# Nanobody edits at the surface of a bacterial glycosyltransferase

The target was a putative glycosyltransferase from bacteria.

Target sequence: MENELISIVVPIYNVENYLRMCLDSIQKQTYTNFECLLINDGSPDNSAEICREYVAKDSRFRYFEKENGGLSSARNLGIECSGGGRTLLL

Starting nanobody, numbered sequentially along the chain: EVQLVESGGGLVQAGGSLRLSCAASGFAVSKGYVGWYRQAPGKQRVVVASIYSKGGTDYPDSVKGRFTISRDNAKNTVYLQMNSLKPEDTAVYYCAKLDPSSREGKTHWGQGTQVTVSS

Structure prediction before any mutation:
């Protein structure tokens, strides 16, 4: 249980101004056995570039794009892609 | 190699129905995330139905209650039943599968099938 992989699902739409702070917080957390699934729900801003930066520097981050479908659809895609025994939806 | 081939498009009068098929190869539809998308001329491609590996479905409000996504695992085929069609449903309809096995998920697209709804 304590070594269990945790899948963190981050839905992304129109959040470029907050995204780095969120991802830095996730990257620096004490529990390190996680994957972070960045689900870009067709965001019209620069969020994609930010996501690619974190994927490039930390292998625990994974990035997925989809056509815009709303928050629940982004969360559902994140669950679909998750590999962890526990999933945290942000 | 993942391939998706759409069929069943055509011309239909407003209020009518049409059923689209998406024949899949290179993966099992029972284990994949598959969606139907549409693109009207000059507009972005948008999702109109999704089916997840565990069988759950999602629809945007614009088609909810009129469109139904389903699958036949034995035929490895995904369907879109479209009822109460409106002229605004006129578009090229695409079947798509997201591949979550890579670090950046890759979407595999079909070639599309034209649906035209006349008033």
């Amino acid at each position: 249980m304590e070594n269990e992989l945790i899948s963190i699902v981050v839905p992304i739409y129109n959040v470029e101004n907050y995204l780095r702070m969120c991802l830095d917080s996730i990257q620096k957390q004490t529990y390190t056995n996680f994957e972070c699934l960045l689900i870009n729900d067709g965001s019209p801003d620069n969020s994609a570039e930010i996501c690619r930066e974190y994927v490039a520097k930390d292998s625990r981050f994974r990035y997925f794009e989809k056509e815009n479908g709303g928050l629940s659809s982004a969360r559902n895609l994140g669950i679909e892609c998750s590999g962890g025994g526990r999933t945290l939806l942000l | 190699e993942v391939q998706l081939v759409e069929s069943g498009g055509g011309l239909v009068q407003a209020g009518g129905s049409l059923r689209l098929s998406c024949a899949a190869s290179g993966f099992a539809v029972s284990k994949g995330y598959v969606g139907w998308y549409r693109q009207a001329p000059g507009k972005q491609r948008v999702v109109v139905a999704s089916i997840y590996s565990k069988g759950g479905t999602d629809y945007p409000d614009s088609v909810k209650g009129r469109f139904t996504i389903s699958r036949d695992n034995a035929k490895n085929t995904v369907y879109l039943q479209m009822n109460s069609l409106k002229p605004e449903d006129t578009a090229v309809y695409y079947c798509a599968k997201l591949d979550p096995s890579s670090r950046e998920g890759k979407t595999h697209w079909g070639q599309g099938t034209q649906v035209t709804v006349s008033s």

All structures and outcomes described here were computed, and remain predictions untested by experiment.

## Contacts across the three binding loops

The S102P/E104V variant, set against the starting design, was predicted to be a weaker binder. In the binder's CDR3, S102 had grazed target R62 and F64, while E104 had rested against target Y63. Proline restricts the backbone and valine removes a charge, but the variant could not be placed reliably on the target, so neither change could be singled out.

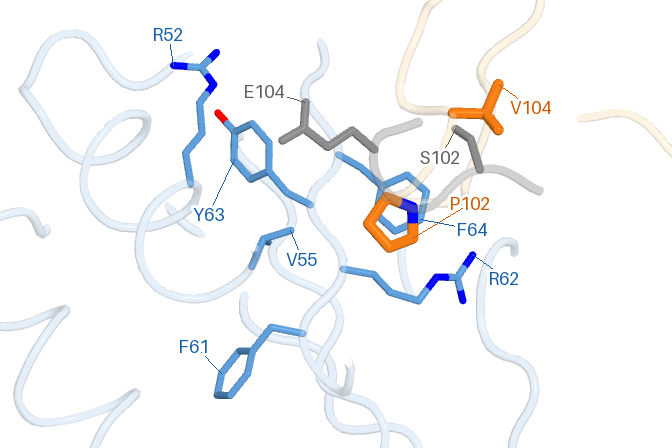
S102P and E104V, overlaid on the earlier pose near target R52, R62, Y63 and F64, with old side chains in gray, new ones in orange and target residues in blue. Dashes in these pictures mark polar contacts in a single prediction; the text counts only contacts that most of the models share.

Relative to the starting design, Y33N with P100A seemed to disfavor complex formation in the model. Y33 in CDR1 had lain against target L77 and E80, and P100 in CDR3 had met target C81 and made a backbone hydrogen bond to R62. No dependable pose emerged. Both replacements were smaller, so a loss of packing surface was a plausible cause.

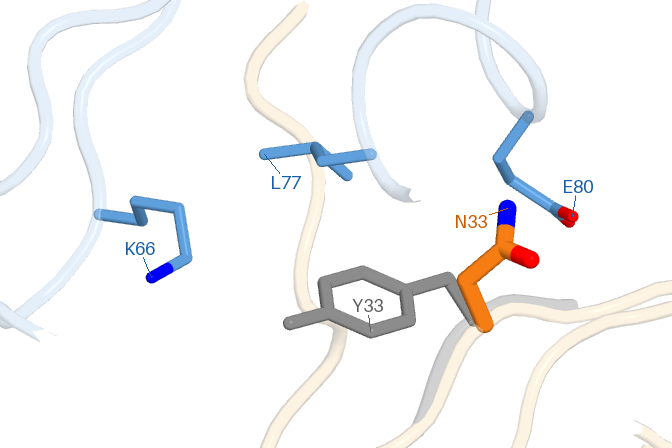
Y33N, overlaid on the earlier pose, with target K66, L77 and E80.

Y52G with R103Y was expected to weaken binding. Y52 in CDR2 had covered target N76 and E80, while R103 in CDR3 had donated hydrogen bonds to the target backbone at V55, S59 and F61. Glycine offers no side chain for packing, and tyrosine cannot reproduce arginine's array of donors. Either loss could have mattered, although the new arrangement was uncertain.

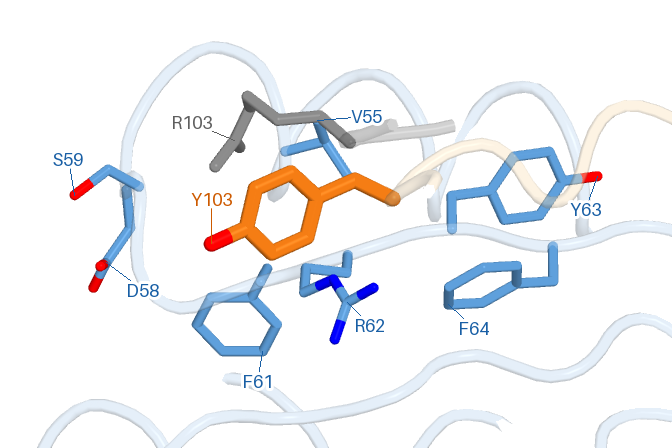
R103Y, overlaid on the earlier pose, with target V55, D58, S59 and F61 through F64.

The G56L variant was modelled as a weaker binder than the starting design. G56 in CDR2 had made no lasting contact with the target, and the leucine variant had no well-defined pose, so the contacts did not explain the result.

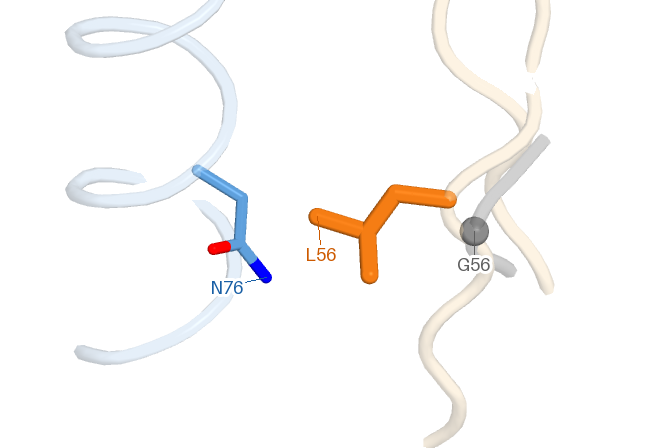
G56L beside target N76.

## CDR3 along the target strand and CDR2 against the helix

Relative to the starting design, S102P with T107W was predicted to favor complex formation, and both CDR3 edits were carried forward. P102 made a backbone hydrogen bond to target R62, which serine had only brushed. T107 had scarcely reached target E65, whereas W107 hydrogen-bonded to its backbone and lay against K66. An indole plausibly suited this site because it combines a hydrogen-bond donor with a broad face for lysine's aliphatic chain, though the two edits' contributions were not separated. Elsewhere, binder Y33 gained a backbone hydrogen bond to target E80, and binder R103 lost its bond to target F61.

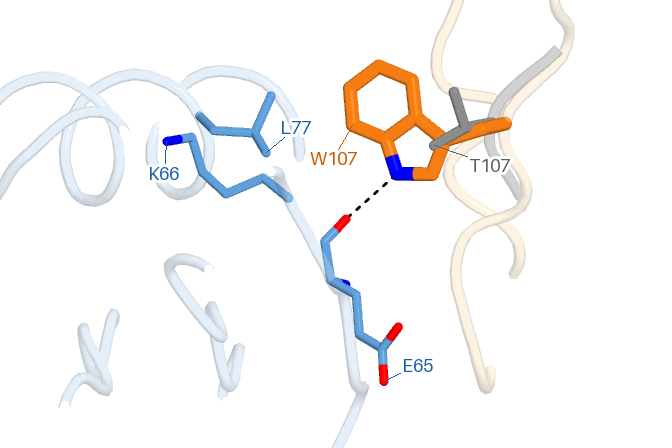
T107W with target E65, K66 and L77.

G32H with P102D was expected to weaken binding compared with the best design so far. Position 32 in CDR1 remained at the edge of target E80. D102 lacked proline's backbone hydrogen bond to target R62 and formed no salt bridge in its place, although binder R103 recovered its bond to target F61. Proline's constraint on the loop may have been more useful than a complementary charge, but the histidine could also have contributed.

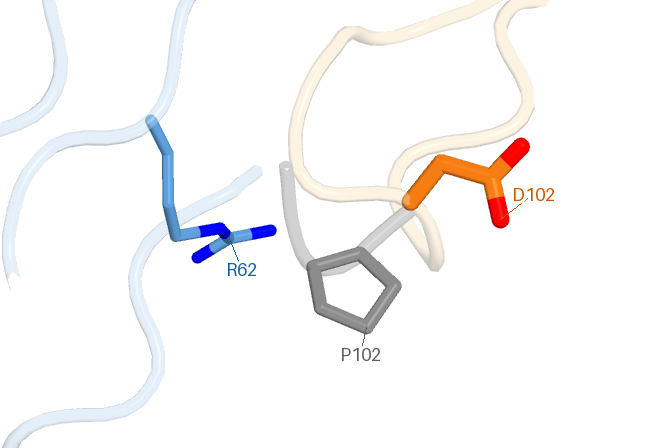
P102D beside target R62.

The Y52I variant, set against the best design so far, was predicted to be a much weaker binder. The CDR2 tyrosine had packed against N76 and E80 on the target helix, and with isoleucine the complex could no longer be modelled with confidence. This single edit suggested that a branched hydrophobic side chain could not stand in for the flat ring and polar tip of tyrosine.

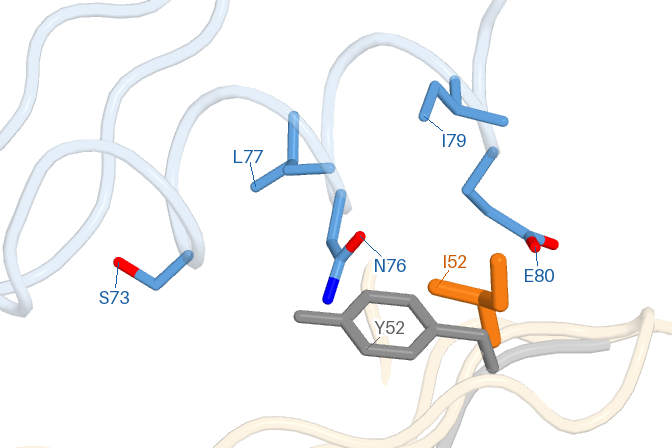
Y52I with target S73, N76, L77, I79 and E80.

Relative to the best design so far, Y52H with S101Q seemed to disfavor the computed complex. H52 kept contact with target N76 but not E80, and binder Y33 lost its backbone hydrogen bond to E80. In CDR3, Q101 skimmed target R62 and F64 just as serine had. The smaller ring at position 52 was therefore the likelier cause, in keeping with the isoleucine result.

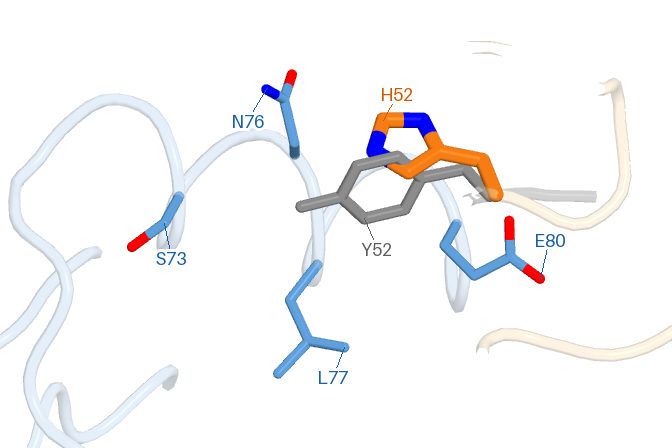
Y52H with target S73, N76, L77 and E80.

## The rim of the helix site and the CDR3 backbone

G32S with G56L was expected to improve binding greatly, and this variant became the best design so far. The direct contacts were too slight to explain the gain: S32 in CDR1 grazed target E80 as glycine had, and L56 in CDR2 just reached target N76. Farther away, binder R103 gained hydrogen bonds to the target backbone at S59 and F61. Replacing two glycines may have steadied the loops. Because G56L alone had been unfavorable in the starting design, any benefit from leucine apparently depended on S32 or the retained CDR3 edits.

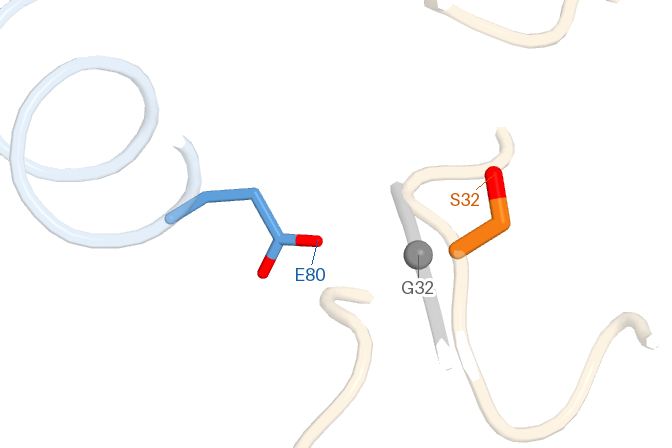
G32S beside target E80.

The S53R/E104Q variant, set against this new best, was modelled as a far weaker binder. S53 in CDR2 had held target E80 through both backbone and side-chain hydrogen bonds. Binder E104 had packed against target Y63 and formed a salt bridge with R52, while lying near the like charge of E65. Arginine may have been too bulky for the serine site despite complementing the charge of E80, and glutamine could not keep the salt bridge. Without a reliable pose, these possibilities remained unresolved.

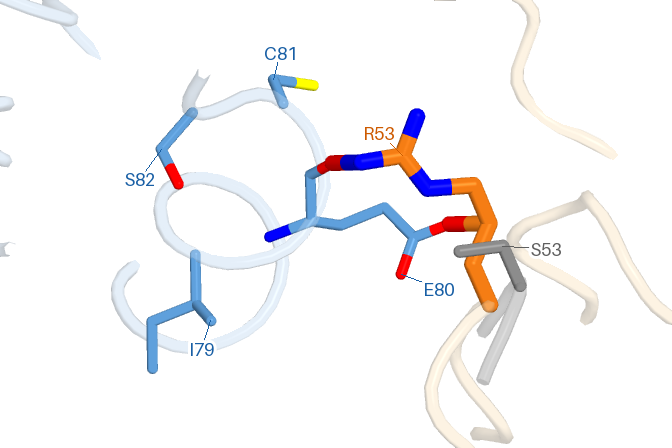
S53R with target I79, E80, C81 and S82.

Relative to the best design so far, L56G with W107T was predicted to strongly disfavor complex formation. These reversions removed the leucine near target N76 and the indole that had engaged target E65 and K66, and left the binder's placement uncertain. S32 and P102 were both still present, so they appeared insufficient to sustain the earlier gains.

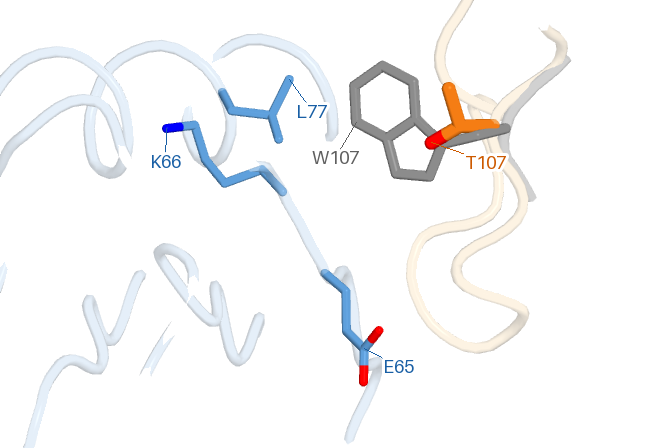
W107T, overlaid on the earlier pose, with target E65, K66 and L77.

G105E with W107F was expected to weaken binding severely. G105 in CDR3 had paired backbone to backbone with target Y63, a close approach that may have left little room for a side chain, particularly an acidic one near target E65. Phenylalanine, in turn, lacked the donor with which W107 had bonded to the backbone of E65. The model gave no trustworthy arrangement from which to judge either effect.

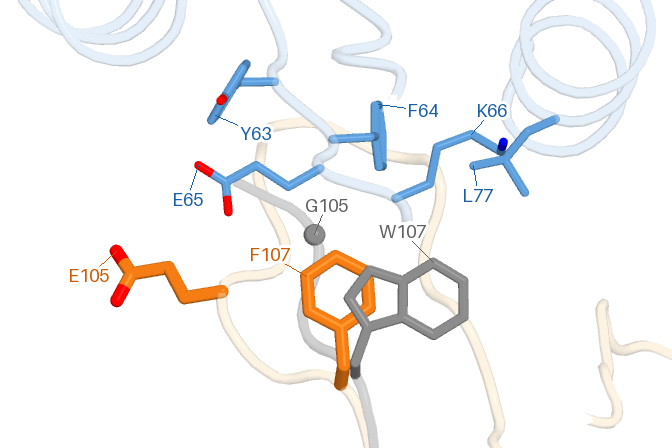
G105E and W107F, overlaid on the earlier pose, with target Y63 through K66 and L77.

## Hydrogen bonds to target E80 and the loop around S59

The S53N variant, set against the best design so far, was predicted to be a much weaker binder, and no clear pose was found for it. Asparagine can form hydrogen bonds, but it is larger than serine and holds its polar groups farther from the backbone. This isolated edit implied that the bonds from binder S53 to target E80 depended on a close geometric fit.

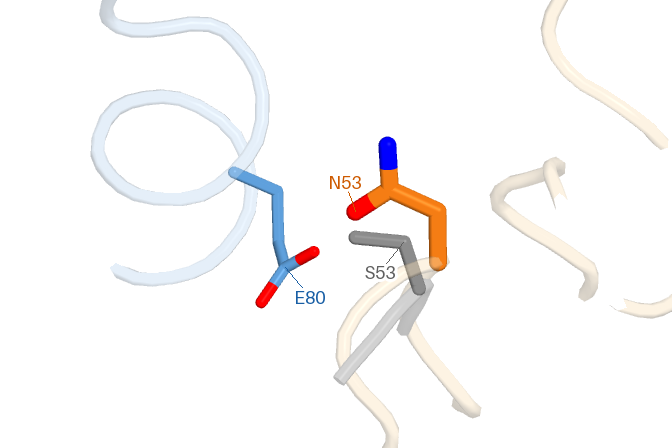
S53N beside target E80.

Relative to the best design so far, S53F with L56Y seemed to strongly disfavor association in the model. Phenylalanine removed the hydroxyl that had bonded to target E80, while tyrosine added bulk to CDR2 near target N76. The new contacts could not be established, nor the effect of Y56 separated, but the result agreed with the other enlargements of S53.

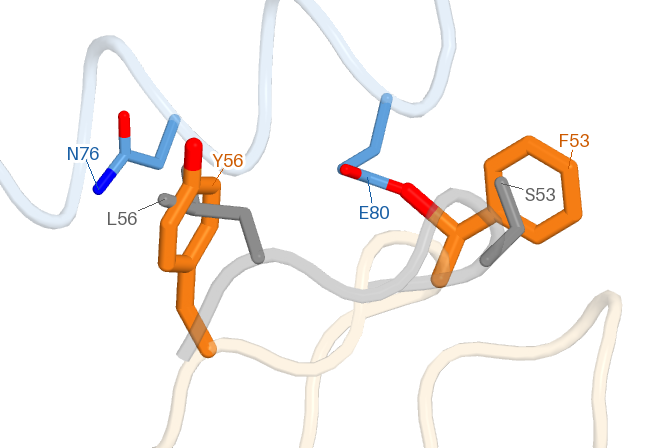
S53F and L56Y with target N76 and E80.

P100I with R103W was expected to weaken binding markedly. Binder P100 had nestled against target F64 and C81, and the side chain of binder R103 had bonded to the target backbone at V55, D58, S59 and F61. The variant had no convincing pose. Tryptophan, like tyrosine before it, probably could not serve that cluster of carbonyl groups, and losing proline may also have loosened CDR3.

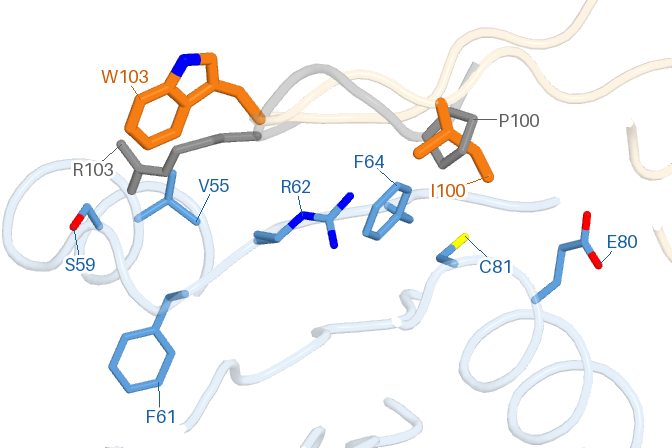
P100I and R103W with target V55, S59, F61, R62, F64, E80 and C81.

## CDR3 side chains around target Y63 and F64

The E104V variant, set against the best design so far, was predicted to be a stronger binder, and the edit was retained. V104 kept the packing against target Y63, giving up the salt bridge to R52 but also removing the like charge near E65. Binder R103 additionally came to rest against target R62. Relief of repulsion, together with valine's preference for an extended backbone, may have outweighed the lost ion pair. E104V had been unfavorable alongside S102P in the starting design, so its benefit seemed to require the other edits acquired since.

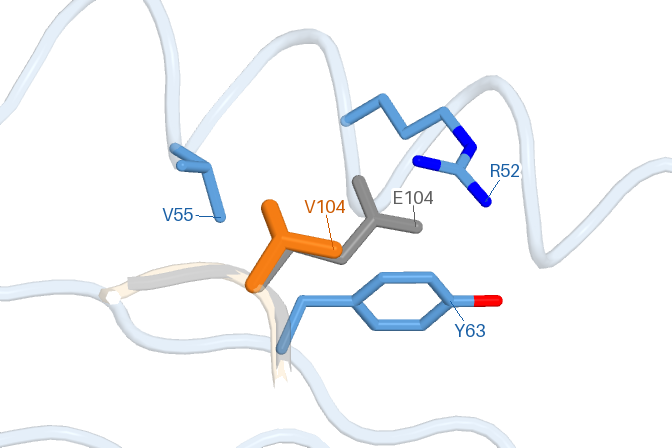
E104V with target R52, V55 and Y63.

Relative to the design carrying V104, L56G with W107F was computed to strongly disfavor complex formation. G56 lost the faint contact with target N76. F107 only skirted target E65, K66 and L77, without tryptophan's hydrogen bond or firm packing. This suggested that an aromatic ring alone was insufficient at position 107, although added flexibility in CDR2 could have shared responsibility.

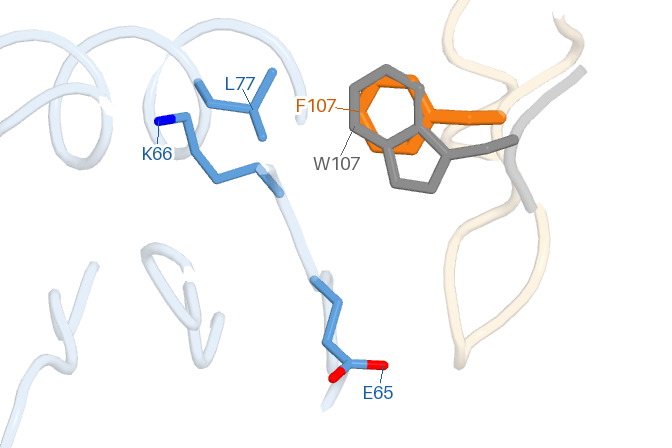
W107F with target E65, K66 and L77.

P100E was expected to weaken binding and was not kept. Binder E100 preserved the backbone hydrogen bond to target R62 and the packing against F64 and C81, but brought a negative charge close to target E80. Repulsion was a likely explanation, possibly compounded by the loss of proline's rigidity.

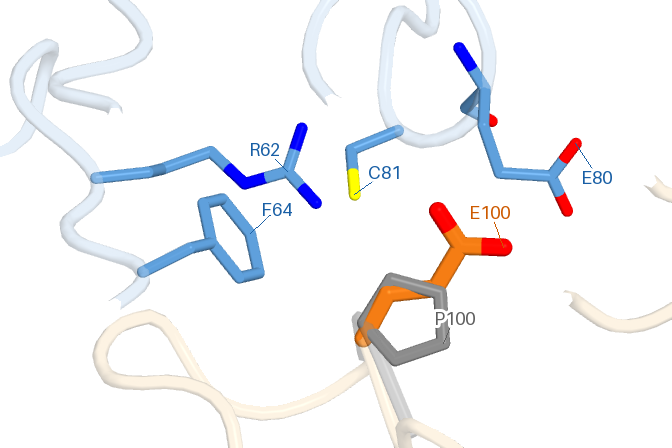
P100E with target R62, F64, E80 and C81.

## The interface as a whole

The best design overall carried G32S, G56L, S102P, E104V and T107W. It had a confidently modelled interface and was predicted to bind far better than the starting nanobody.

Final sequence: EVQLVESGGGLVQAGGSLRLSCAASGFAVSKSYVGWYRQAPGKQRVVVASIYSKGLTDYPDSVKGRFTISRDNAKNTVYLQMNSLKPEDTAVYYCAKLDPSPRVGKWHWGQGTQVTVSS

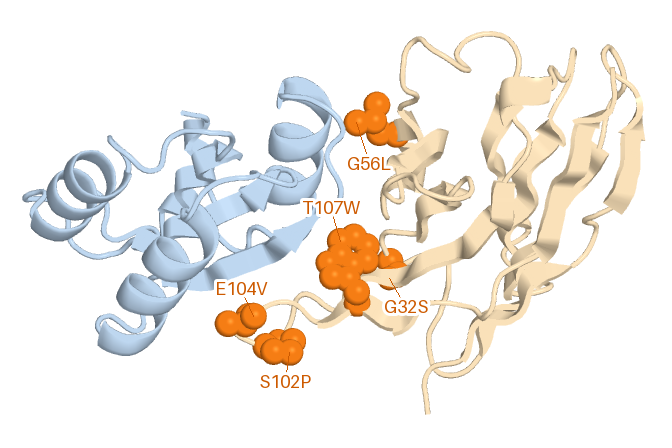
The final complex, with the target in pale blue, the binder in pale orange and the side chains changed from the start as orange spheres.

At the target helix bearing N76, L77 and E80, the predictions favored tyrosines at binder positions 33 and 52 for packing, and a small serine at 53 for hydrogen bonding to E80. Binder D58 bonded to target N76, L98 spanned target F64 and L77, and framework Y37 and R45 engaged target E67, though none of these was varied. Binder S32 and L56 were favored as a pair despite their marginal contacts.

Along the target strand and its neighboring loop, the predictions favored a CDR3 able to make backbone hydrogen bonds, with prolines at 100 and 102, arginine at 103 for the target's carbonyls, uncharged valine at 104 against Y63, glycine at 105, and tryptophan at 107 for target E65 and K66. They argued against smaller side chains at 52, larger ones at 53 and an acidic one at 100. On the less direct evidence of paired edits, they also disfavored acidic residues at 102 or 105 and the replacement of Y33, R103 or W107.